# Designing an antibody against a phage tail assembly chaperone

The target is the phage tail assembly chaperone protein (TAC) from Yoonia: MISNVEFELNGTVYTMRISTNAQVRYQRAAGETFLTGLAAIEKSPSDTERLRRLVWAALSHIDGLNEDAAGDIMDELGIEAAIGKLSEAVAVAYPKAAADASGNGAGPAKMAPAKQ

The starting antibody Fv, numbered sequentially along each chain: VH: EVQLVESGGSVVQPGRALRLSCAASGITFSNGFLYWVRQAPGKGLEWLGVIIAILNIIYYADSVKGRFTISRDNSKNTLYLQMNSLRIEDTAVYYCAKIIYRRGKTVTKDMVWGQGTTVTVSS VL: QSVLTQPRSVSGSPGQSVTISCTGTSSDVGNFNLVSWYQQHPGKAPKFMIYDVSKRPSGVPDRFSGSKSGNTASLIISGLQAEDEADYYCSSNPYSSNAVFGGGTQLTVL

Modelled complex:
Amino acid sequence: MISNVEFELNGTVYTMRISTNAQVRYQRAAGETFLTGLAAIEKSPSDTERLRRLVWAALSHIDGLNEDAAGDIMDELGIEAAIGKLSEAVAVAYPKAAADASGNGAGPAKMAPAKQ
Amino acid sequence: EVQLVESGGSVVQPGRALRLSCAASGITFSNGFLYWVRQAPGKGLEWLGVIIAILNIIYYADSVKGRFTISRDNSKNTLYLQMNSLRIEDTAVYYCAKIIYRRGKTVTKDMVWGQGTTVTVSS
Amino acid sequence: QSVLTQPRSVSGSPGQSVTISCTGTSSDVGNFNLVSWYQQHPGKAPKFMIYDVSKRPSGVPDRFSGSKSGNTASLIISGLQAEDEADYYCSSNPYSSNAVFGGGTQLTVL
């Protein structure tokens, strides 16, 4: 079950979900995997194009929501809150892989980008 | 059992440095939102900063930016607050806190807090 | 910069309802549904009571509720009980370096 992370803007409830399809849509648009894109934000937090595309992918299950619309949502919600909601969606999608990726060696699952 | 325990609080002179630790058990610091919060005697709560763990993005409150550094060691399951150039105004109880999540149709949140550690800055 | 204004104190009798207000600006309260509320008993760490304006963490009784209108968020406590006597803080956007707590409201149960 993919859990939705919710936020509300102007009476509309939006949901983020890091589904398989979200990750595929990101990869097709960006030419890199979703997890690679997340890791790249750590090194370049001001990479607005990559950030918008990551946010868009998390919202892309919503019909008609394109990258420009994701950018408008980021502006309206606030960039820091958009990053926050995206991070929550990632955390619920990869709960154990994030916990075990920190250099403790192999855990139950391994998933980037959960680095210190 | 889920627990956060702060340590390292002491009495120090102005201008000195001090490092606080927050040890976690039953939860991990590899994901989620990790906070430091302080409360001066008889005063309200003040956010000091946050780590967005998955992205390793760290934000600081303006009052401490440049003097305080938040870091973590995921192998020790420990969050740190390095406090430099301490001032009398930094006298407070210091808390660490972490957001945790419950999965379901819609995600719900809760927050785990430590008991606090006391820093006193005085001459 | 950001200031969240709360009344210094409120009071009520057991069984009554009380409302604690938290007023900011459009940039910290009005435009976003990110206000949270914390309860703090003397000598204790804060407790997470409400997030995203109106959502409750698991284990928080449903007599605690939250709402927002314009630039003012409200914590509503119905069916007031003696143990509700505590300090209550609102907080703005928890994801931001500009996050602030309100000044706190002391609730007395008569």
């Amino acid at each position: 079950m993919i859990s939705n992370v919710e936020f509300e803007l102007n009476g509309t409830v939006y949901t983020m979900r890091i589904s398989t399809n979200a990750q595929v849509r990101y990869q097709r648009a960006a030419g890199e995997t979703f997890l690679t894109g997340l890791a790249a934000i750590e090194k370049s937090p001001s990479d607005t194009e990559r950030l918008r595309r990551l946010v868009w992918a998390a919202l892309s299950h919503i019909d008609g929501l394109n990258e420009d619309a994701a950018g408008d949502i980021m502006d309206e919600l606030g960039i820091e809150a958009a990053i926050g909601k995206l991070s929550e969606a990632v955390a619920v999608a990869y709960p154990k892989a994030a916990a075990d990726a920190s250099g403790n060696g192999a855990g139950p699952a391994k998933m980037a980008p959960a680095k210190q | 059992e889920v627990q956060l325990v702060e340590s390292g609080g002491s009495v120090v002179q102005p201008g000195r440095a001090l490092r606080l630790s927050c040890a976690a058990s039953g939860i991990t610091f590899s994901n989620g939102f990790l906070y430091w919060v302080r409360q001066a005697p008889g005063k309200g709560l003040e956010w000091l900063g946050v780590i967005i763990a998955i992205l390793n993005i760290i934000y600081y409150a303006d009052s401490v930016k440049g003097r305080f550094t938040i870091s973590r060691d995921n192998s020790k399951n420990t969050l740190y607050l390095q406090m430099n150039s301490l001032r009398i105004e930094d006298t407070a109880v210091y808390y660490c806190a972490k957001i945790i999540y419950r999965r379901g149709k819609t995600v719900t949140k809760d927050m785990v807090w430590g008991q606090g550690t006391t820093v006193t800055v005085s001459s | 910069q950001s200031v969240l204004t709360q009344p210094r104190s409120v009071s009520g009798s057991p069984g009554q309802s009380v409302t604690i207000s938290c007023t900011g600006t459009s940039s910290d309260v009005g435009n976003f549904n990110l206000v949270s509320w914390y309860q703090q008993h003397p000598g204790k760490a804060p407790k997470f009571m409400i997030y995203d304006v109106s959502k409750r963490p698991s284990g928080v009784p449903d007599r605690f509720s939250g709402s927002k209108s314009g630039n003012t968020a409200s914590l509503i406590i119905s069916g007031l009980q003696a143990e509700d006597e505590a300090d209550y803080y609102c907080s703005s956007n928890p994801y931001s370096s500009n996050a602030v707590f309100g000044g706190g409201t002391q609730l007395t149960v008569l």

All structures and binding outcomes here are computer predictions, not measurements.

## Mutant 1

We put lysine in place of heavy-chain Ile57, which grazes target Ile83, and glutamate in place of light-chain Leu34, which grazes target Ala81 and Lys85.

The mutant ranks far lower than the starting design, our first reference. No reliable pose emerges; burying new charges may be costly.

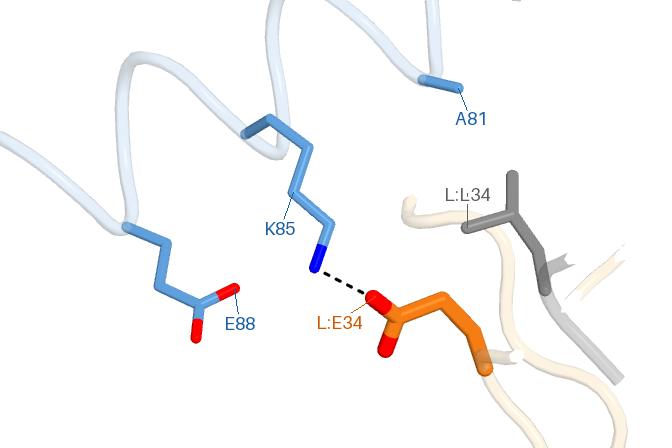
Glutamate (orange) in place of light-chain Leu34 (gray), with target Ala81, Lys85 and Glu88 (blue). The close-ups each come from a single predicted structure, whose polar contacts are dashed; the text follows the consensus of the predictions, so the two can differ.

## Mutant 2

The heavy chain takes leucine in place of Gly32, tyrosine in place of Phe33 and isoleucine in place of Leu55; the light chain takes isoleucine in place of Tyr95. Both original rings lie against target Gly84 and Glu88, and Tyr95 hydrogen-bonds to target Lys85 and Glu88.

Predicted binding is far weaker, and the pose is uncertain. Losing the tyrosine's bonds is one plausible cause.

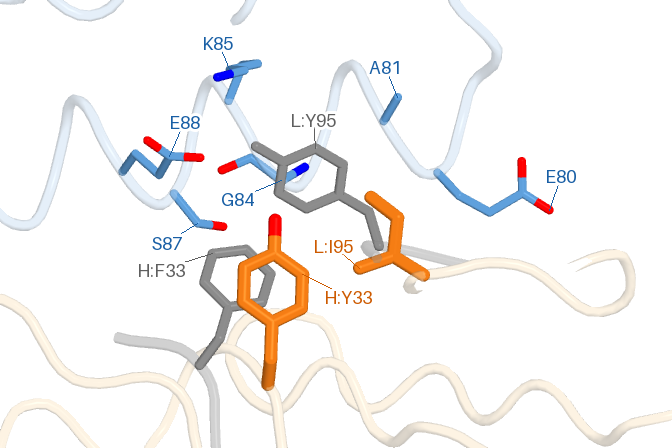
Light-chain Ile95 and heavy-chain Tyr33, with target Gly84, Lys85 and Glu88.

## Mutant 3

Tyrosine goes in place of heavy-chain Ser30, which contacts target Ala99, and glutamine in place of heavy-chain Lys105, which brushes the target's N-terminus.

The prediction is essentially level, so the reference stays. Tyr30 meets target Ala98 and Gln105 has no lasting partner, suggesting that neither original side chain is critical.

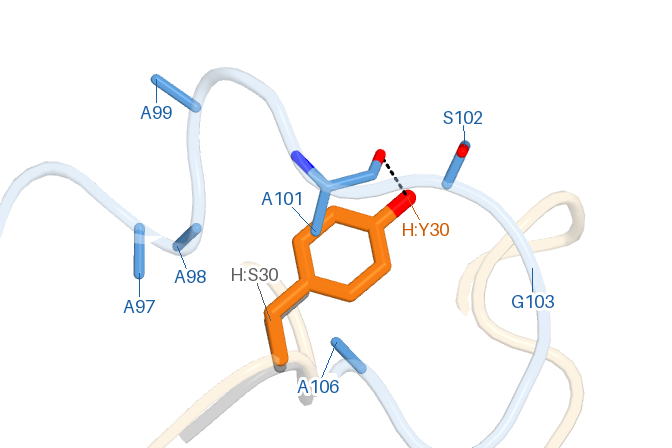
Tyrosine in place of heavy-chain Ser30, with target Ala98 and Ala99.

## Mutant 4

The heavy chain receives threonine in place of Ser30 (against target Ala99), histidine in place of Tyr59 (against target Glu80) and methionine in place of Val107 (against target Ser3, Val5 and Val92). Leucine goes in place of light-chain Phe32 (against target Leu77).

This mutant is predicted to bind far more tightly and becomes the reference. Most contacts persist, while Met107 trades target Ser3 for Glu88. Its longer side chain may fill the space better, though its contribution is not isolated.

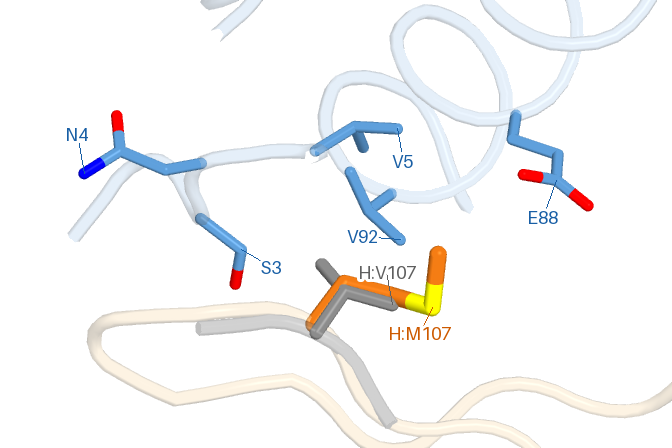
Methionine in place of heavy-chain Val107, with target Val5, Glu88 and Val92.

## Mutant 5

We try alanine in place of heavy-chain Leu55, which rests on target Leu38, and threonine in place of heavy-chain Ile100, which has no stable target contact.

The pair is expected to hurt greatly. Ala55 only skims target Ile41, Glu42 and Pro45. Lost packing could matter, or Thr100 could disturb its loop without touching the target.

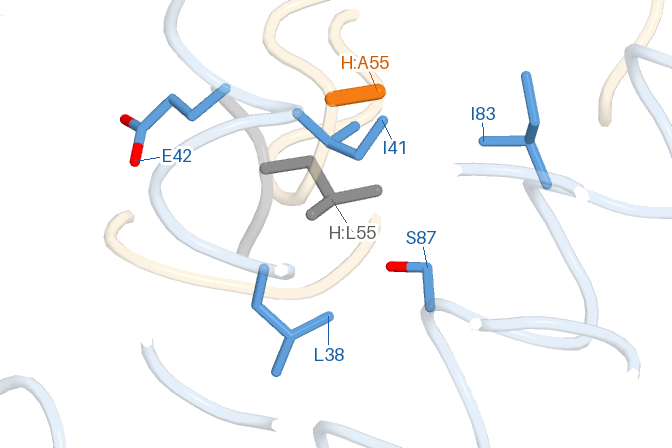
Alanine in place of heavy-chain Leu55, with target Leu38, Ile41 and Glu42.

## Mutant 6

This mutant has tryptophan in place of heavy-chain Tyr101, which lies against target Glu88, Ala91 and Val92, and isoleucine in place of light-chain Leu32, which touches target Leu77.

It comes out far behind in the prediction, without a dependable pose. Tryptophan may fit poorly in a site suited to tyrosine.

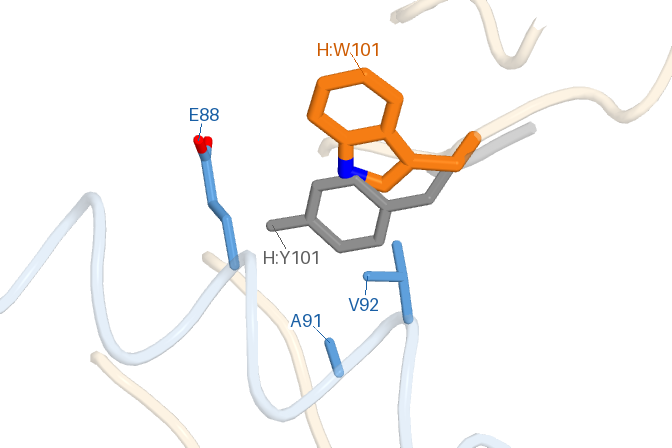
Heavy-chain Trp101 overlaid on the reference pose, with target Glu88, Ala91 and Val92.

## Mutant 7

Arginine goes in place of heavy-chain Gly104, whose backbone hydrogen-bonds to target Ser3, and serine in place of light-chain Leu32, against target Leu77.

The mutant ranks lower. The pose shifts, Ser32 makes only glancing contact, and the loop carrying Arg104 loses backbone bonds to target Ser3 and Asn4. Glycine may permit a loop shape that arginine disfavors.

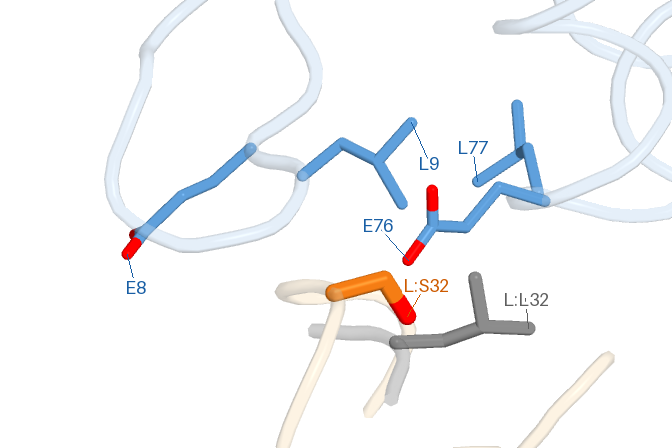
Serine in place of light-chain Leu32, with target Glu8, Leu9 and Leu77.

## Mutant 8

We put valine in place of heavy-chain Phe33, which contacts target Gly84 and Glu88, and serine in place of light-chain Asn98, which lacks a steady target partner.

The substitutions are expected to help, and both enter the reference. Val33 keeps those contacts in a shifted pose, where heavy-chain Gly32 gains backbone hydrogen bonds to target Ser87 and heavy-chain Ile52 reaches target Ile83. Some contacts elsewhere disappear, but the smaller valine may let its loop settle closer to the helix.

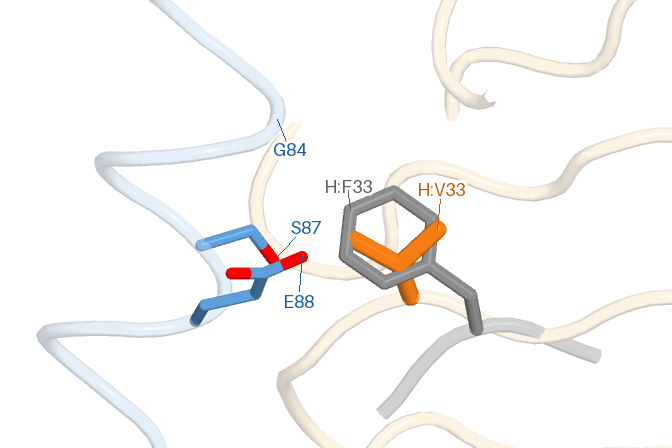
Valine in place of heavy-chain Phe33, with target Gly84, Ser87 and Glu88.

## Mutant 9

Lysine goes in place of heavy-chain Gly32, now bonded to target Ser87, and tyrosine in place of light-chain Asn33, which grazes target Glu8.

This is expected to be a weaker binder. Tyr33 hydrogen-bonds to target Asn10 and Glu76, but the pose moves, Lys32 disengages and heavy-chain Val33 loses its packing. The new bonds apparently cannot repay the lost fit against the helix.

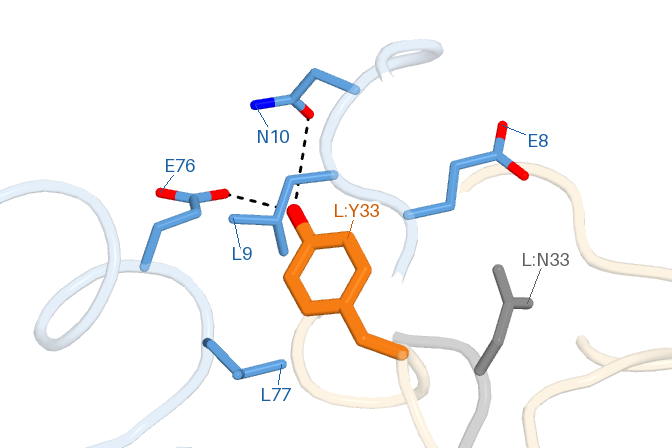
Tyrosine in place of light-chain Asn33, with target Asn10, Glu76 and Leu77.

## Mutant 10

The heavy chain takes lysine in place of Tyr101 and phenylalanine in place of Arg103. The tyrosine contacts target Val5 and Val92 and hydrogen-bonds to target Glu88; the arginine touches target Met1.

Binding is predicted to be much weaker. Phe103 still meets Met1, whereas Lys101 retains only Val92. A positive charge seems a poor replacement for the ring and hydroxyl, even near glutamate.

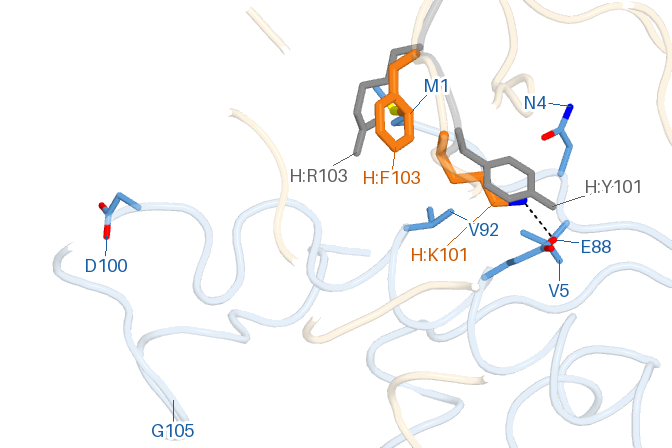
Heavy-chain Lys101 and Phe103, with target Met1, Val5, Glu88 and Val92.

## Mutant 11

Alanine goes in place of heavy-chain Leu55, now against target Ile41 and Ile83, and serine in place of light-chain Leu34, which brushes target Leu77, Ala81 and Lys85.

The mutant comes out ahead in the prediction and becomes the reference. Neither new residue makes much contact, but heavy-chain Ile54 gains a backbone bond to target Glu42, and heavy-chain Ile52 and Ile57 add packing. Trimming may let these neighbors approach. Mutant 5 also carries Ala55, so the accompanying substitution or the background probably matters.

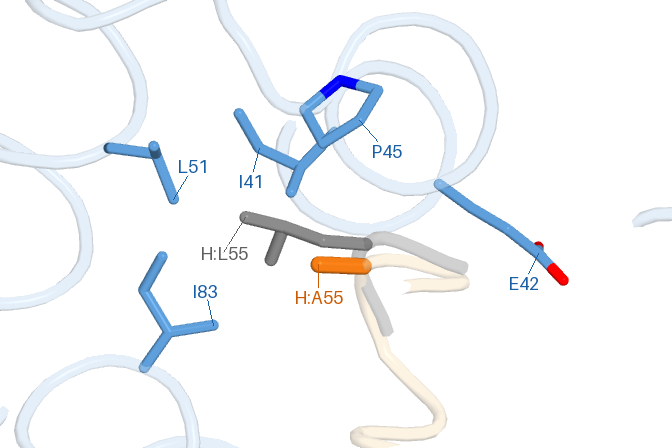
Alanine in place of heavy-chain Leu55, with target Ile41, Glu42 and Ile83.

## Mutant 12

We try tyrosine in place of heavy-chain Gly32 and phenylalanine in place of heavy-chain Ile54. Both original backbones bond to target Ser87, and Ile54 nestles against target Leu86 and Val90.

The result ranks far lower and has no trustworthy pose. The rings probably crowd a close backbone approach.

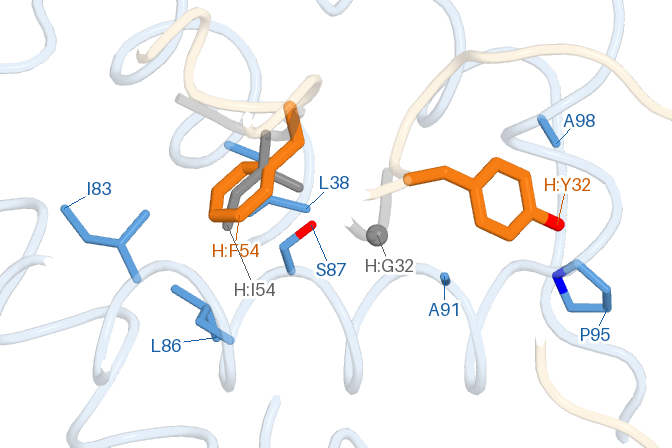
Heavy-chain Phe54 and Tyr32, with target Leu86, Ser87 and Ala91.

## Mutant 13

Methionine goes in place of heavy-chain Asn31, which hydrogen-bonds to the backbone of target Tyr94, and tyrosine in place of heavy-chain Met107, which touches target Ser3 and Val92.

Together they are expected to hurt. Met31 touches Tyr94 without that bond, Tyr107 exchanges target Ser3 for Ile2, and heavy-chain Ile54 loses its bond to target Glu42. The missing hydrogen bonds may explain the decline.

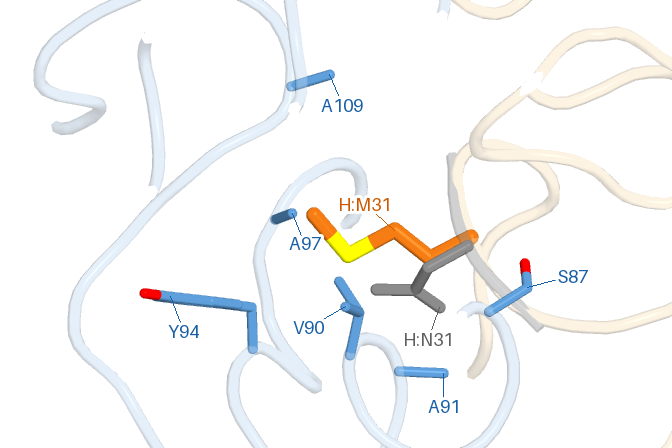
Methionine in place of heavy-chain Asn31, with target Val90, Ala91 and Tyr94.

## Mutant 14

The heavy chain receives aspartate in place of Gly26 (near target Lys96), leucine in place of Ile52 (against target Glu80, Ile83 and Gly84) and leucine in place of Ile99 (against target Glu88). Valine goes in place of light-chain Tyr95, which bonds to target Lys85 and Glu88.

A much weaker binder is expected. Val95 loses contact, Leu52 leaves Glu80, and the shifted pose breaks the bonds from heavy-chain Gly32 to target Ser87. Valine's short reach and missing hydroxyl are likely contributors.

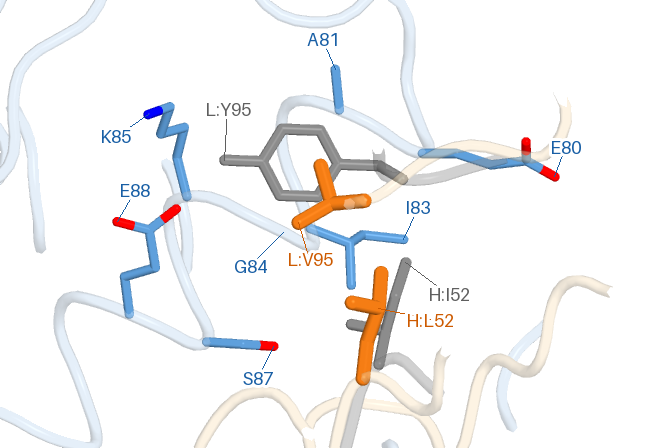
Heavy-chain Leu52 and light-chain Val95, with target Glu80, Lys85 and Glu88.

## Mutant 15

We put isoleucine in place of heavy-chain Asn31, bonded to target Tyr94, and serine in place of heavy-chain Ile52, against target Glu80, Ile83 and Gly84.

The mutant falls far behind in the prediction. Its pose is unresolved, but it plausibly sacrifices both a hydrogen bond and nonpolar packing.

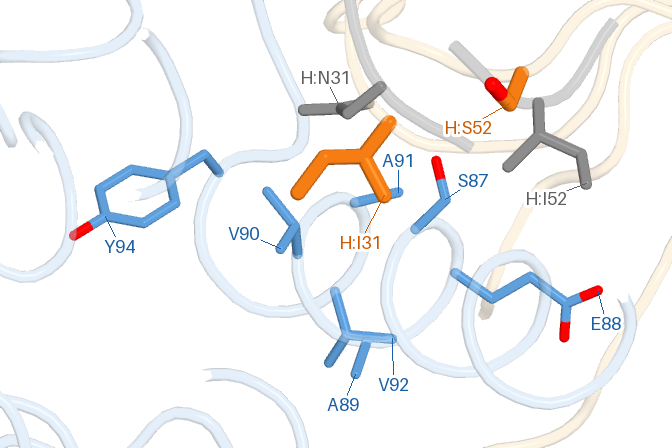
Heavy-chain Ile31 and Ser52 overlaid on the reference pose, with target Ser87, Val90 and Tyr94.

## Mutant 16

The heavy chain takes lysine in place of Gly32, leucine in place of both Ile54 and Ile57, and tyrosine in place of Arg103. Gly32 and Ile54 bond to target Ser87, Ile57 contacts target Pro45 and Ile83, and Arg103 now has no lasting partner.

This mutant ranks much lower. Tyr103 bonds to the backbone of target Ala91, but the pose shifts and heavy-chain positions 31 to 33 lose contacts. As in mutant 9, Lys32 may push its loop away.

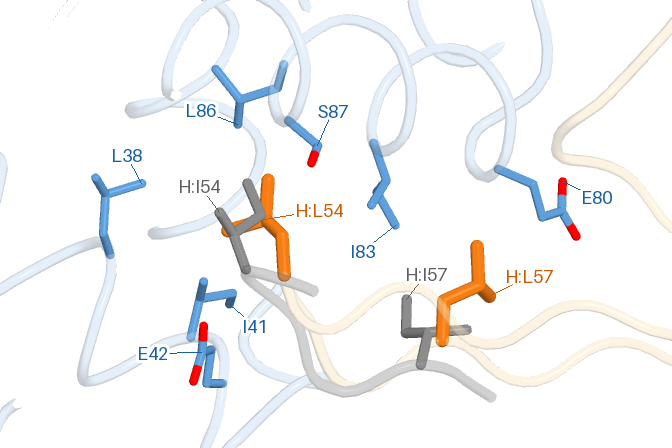
Heavy-chain Leu54 and Leu57, with target Glu80, Ile83 and Ser87.

## Mutant 17

The heavy chain has serine in place of Gly32 and arginine in place of Tyr101; the light chain has arginine in place of Lys55 and tryptophan in place of Tyr95. Gly32 bonds to target Ser87, both tyrosines bond to target Glu88, and Lys55 forms a salt bridge with target Glu6.

The mutant is predicted to bind far more weakly, with no credible pose. Disturbing several polar contacts at once may be responsible.

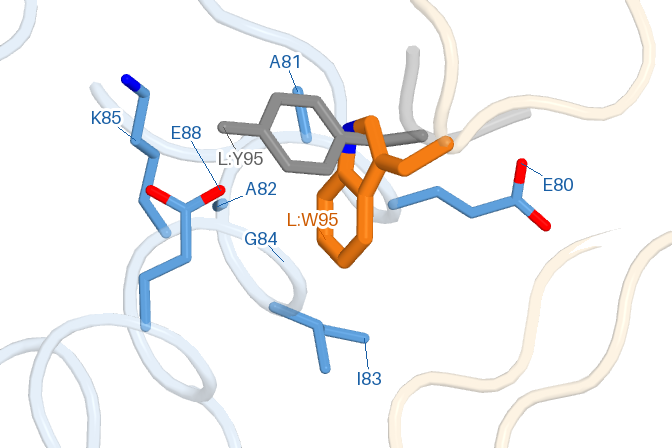
Light-chain Trp95 overlaid on the reference pose, with target Gly84, Lys85 and Glu88.

## What the target wants

Mutant 11 is the best design and ranks far above the start. It carries heavy-chain Thr30, Val33, Ala55, His59 and Met107, with light-chain Leu32, Ser34 and Ser98.

Its sequence: VH: EVQLVESGGSVVQPGRALRLSCAASGITFTNGVLYWVRQAPGKGLEWLGVIIAIANIIHYADSVKGRFTISRDNSKNTLYLQMNSLRIEDTAVYYCAKIIYRRGKTMTKDMVWGQGTTVTVSS VL: QSVLTQPRSVSGSPGQSVTISCTGTSSDVGNLNSVSWYQQHPGKAPKFMIYDVSKRPSGVPDRFSGSKSGNTASLIISGLQAEDEADYYCSSNPYSSSAVFGGGTQLTVL

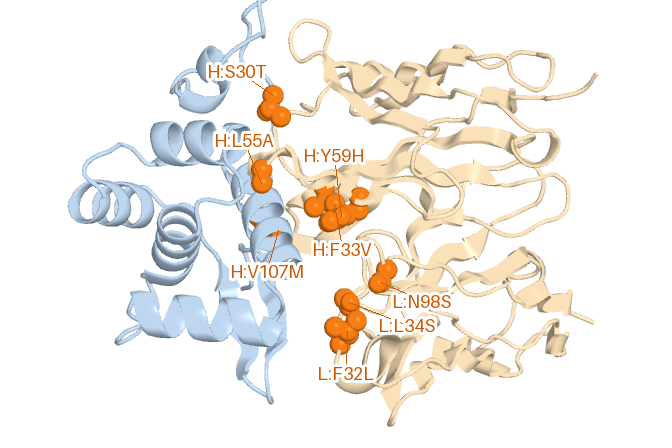
The final complex, with the target pale blue, the binder pale orange and substituted side chains as orange spheres.

The predictions favor a close fit along the target helix from Glu80 to Val92. In the heavy chain, this means tiny Gly32 bonding through its backbone to target Ser87, compact Val33 beside it, and polar Asn31 bonding to target Tyr94. Heavy-chain isoleucines 52, 54 and 57 supply nonpolar packing, while flexible Met107 reaches target Val92.

Around target Glu88, they favor tyrosines that both pack and hydrogen-bond, at heavy-chain 101 and light-chain 95, plus a salt bridge from heavy-chain Lys109. Heavy-chain His59 and Arg72 and light-chain Lys55 provide polar or positive partners for target Glu80, Glu42 and Glu6, respectively.

They disfavor enlarging heavy-chain Gly32, replacing either tyrosine, or making heavy-chain Asn31 nonpolar. Because every mutant combines substitutions, these preferences are inferred from recurring patterns, and smaller side chains appear useful where they let neighboring residues fit more closely.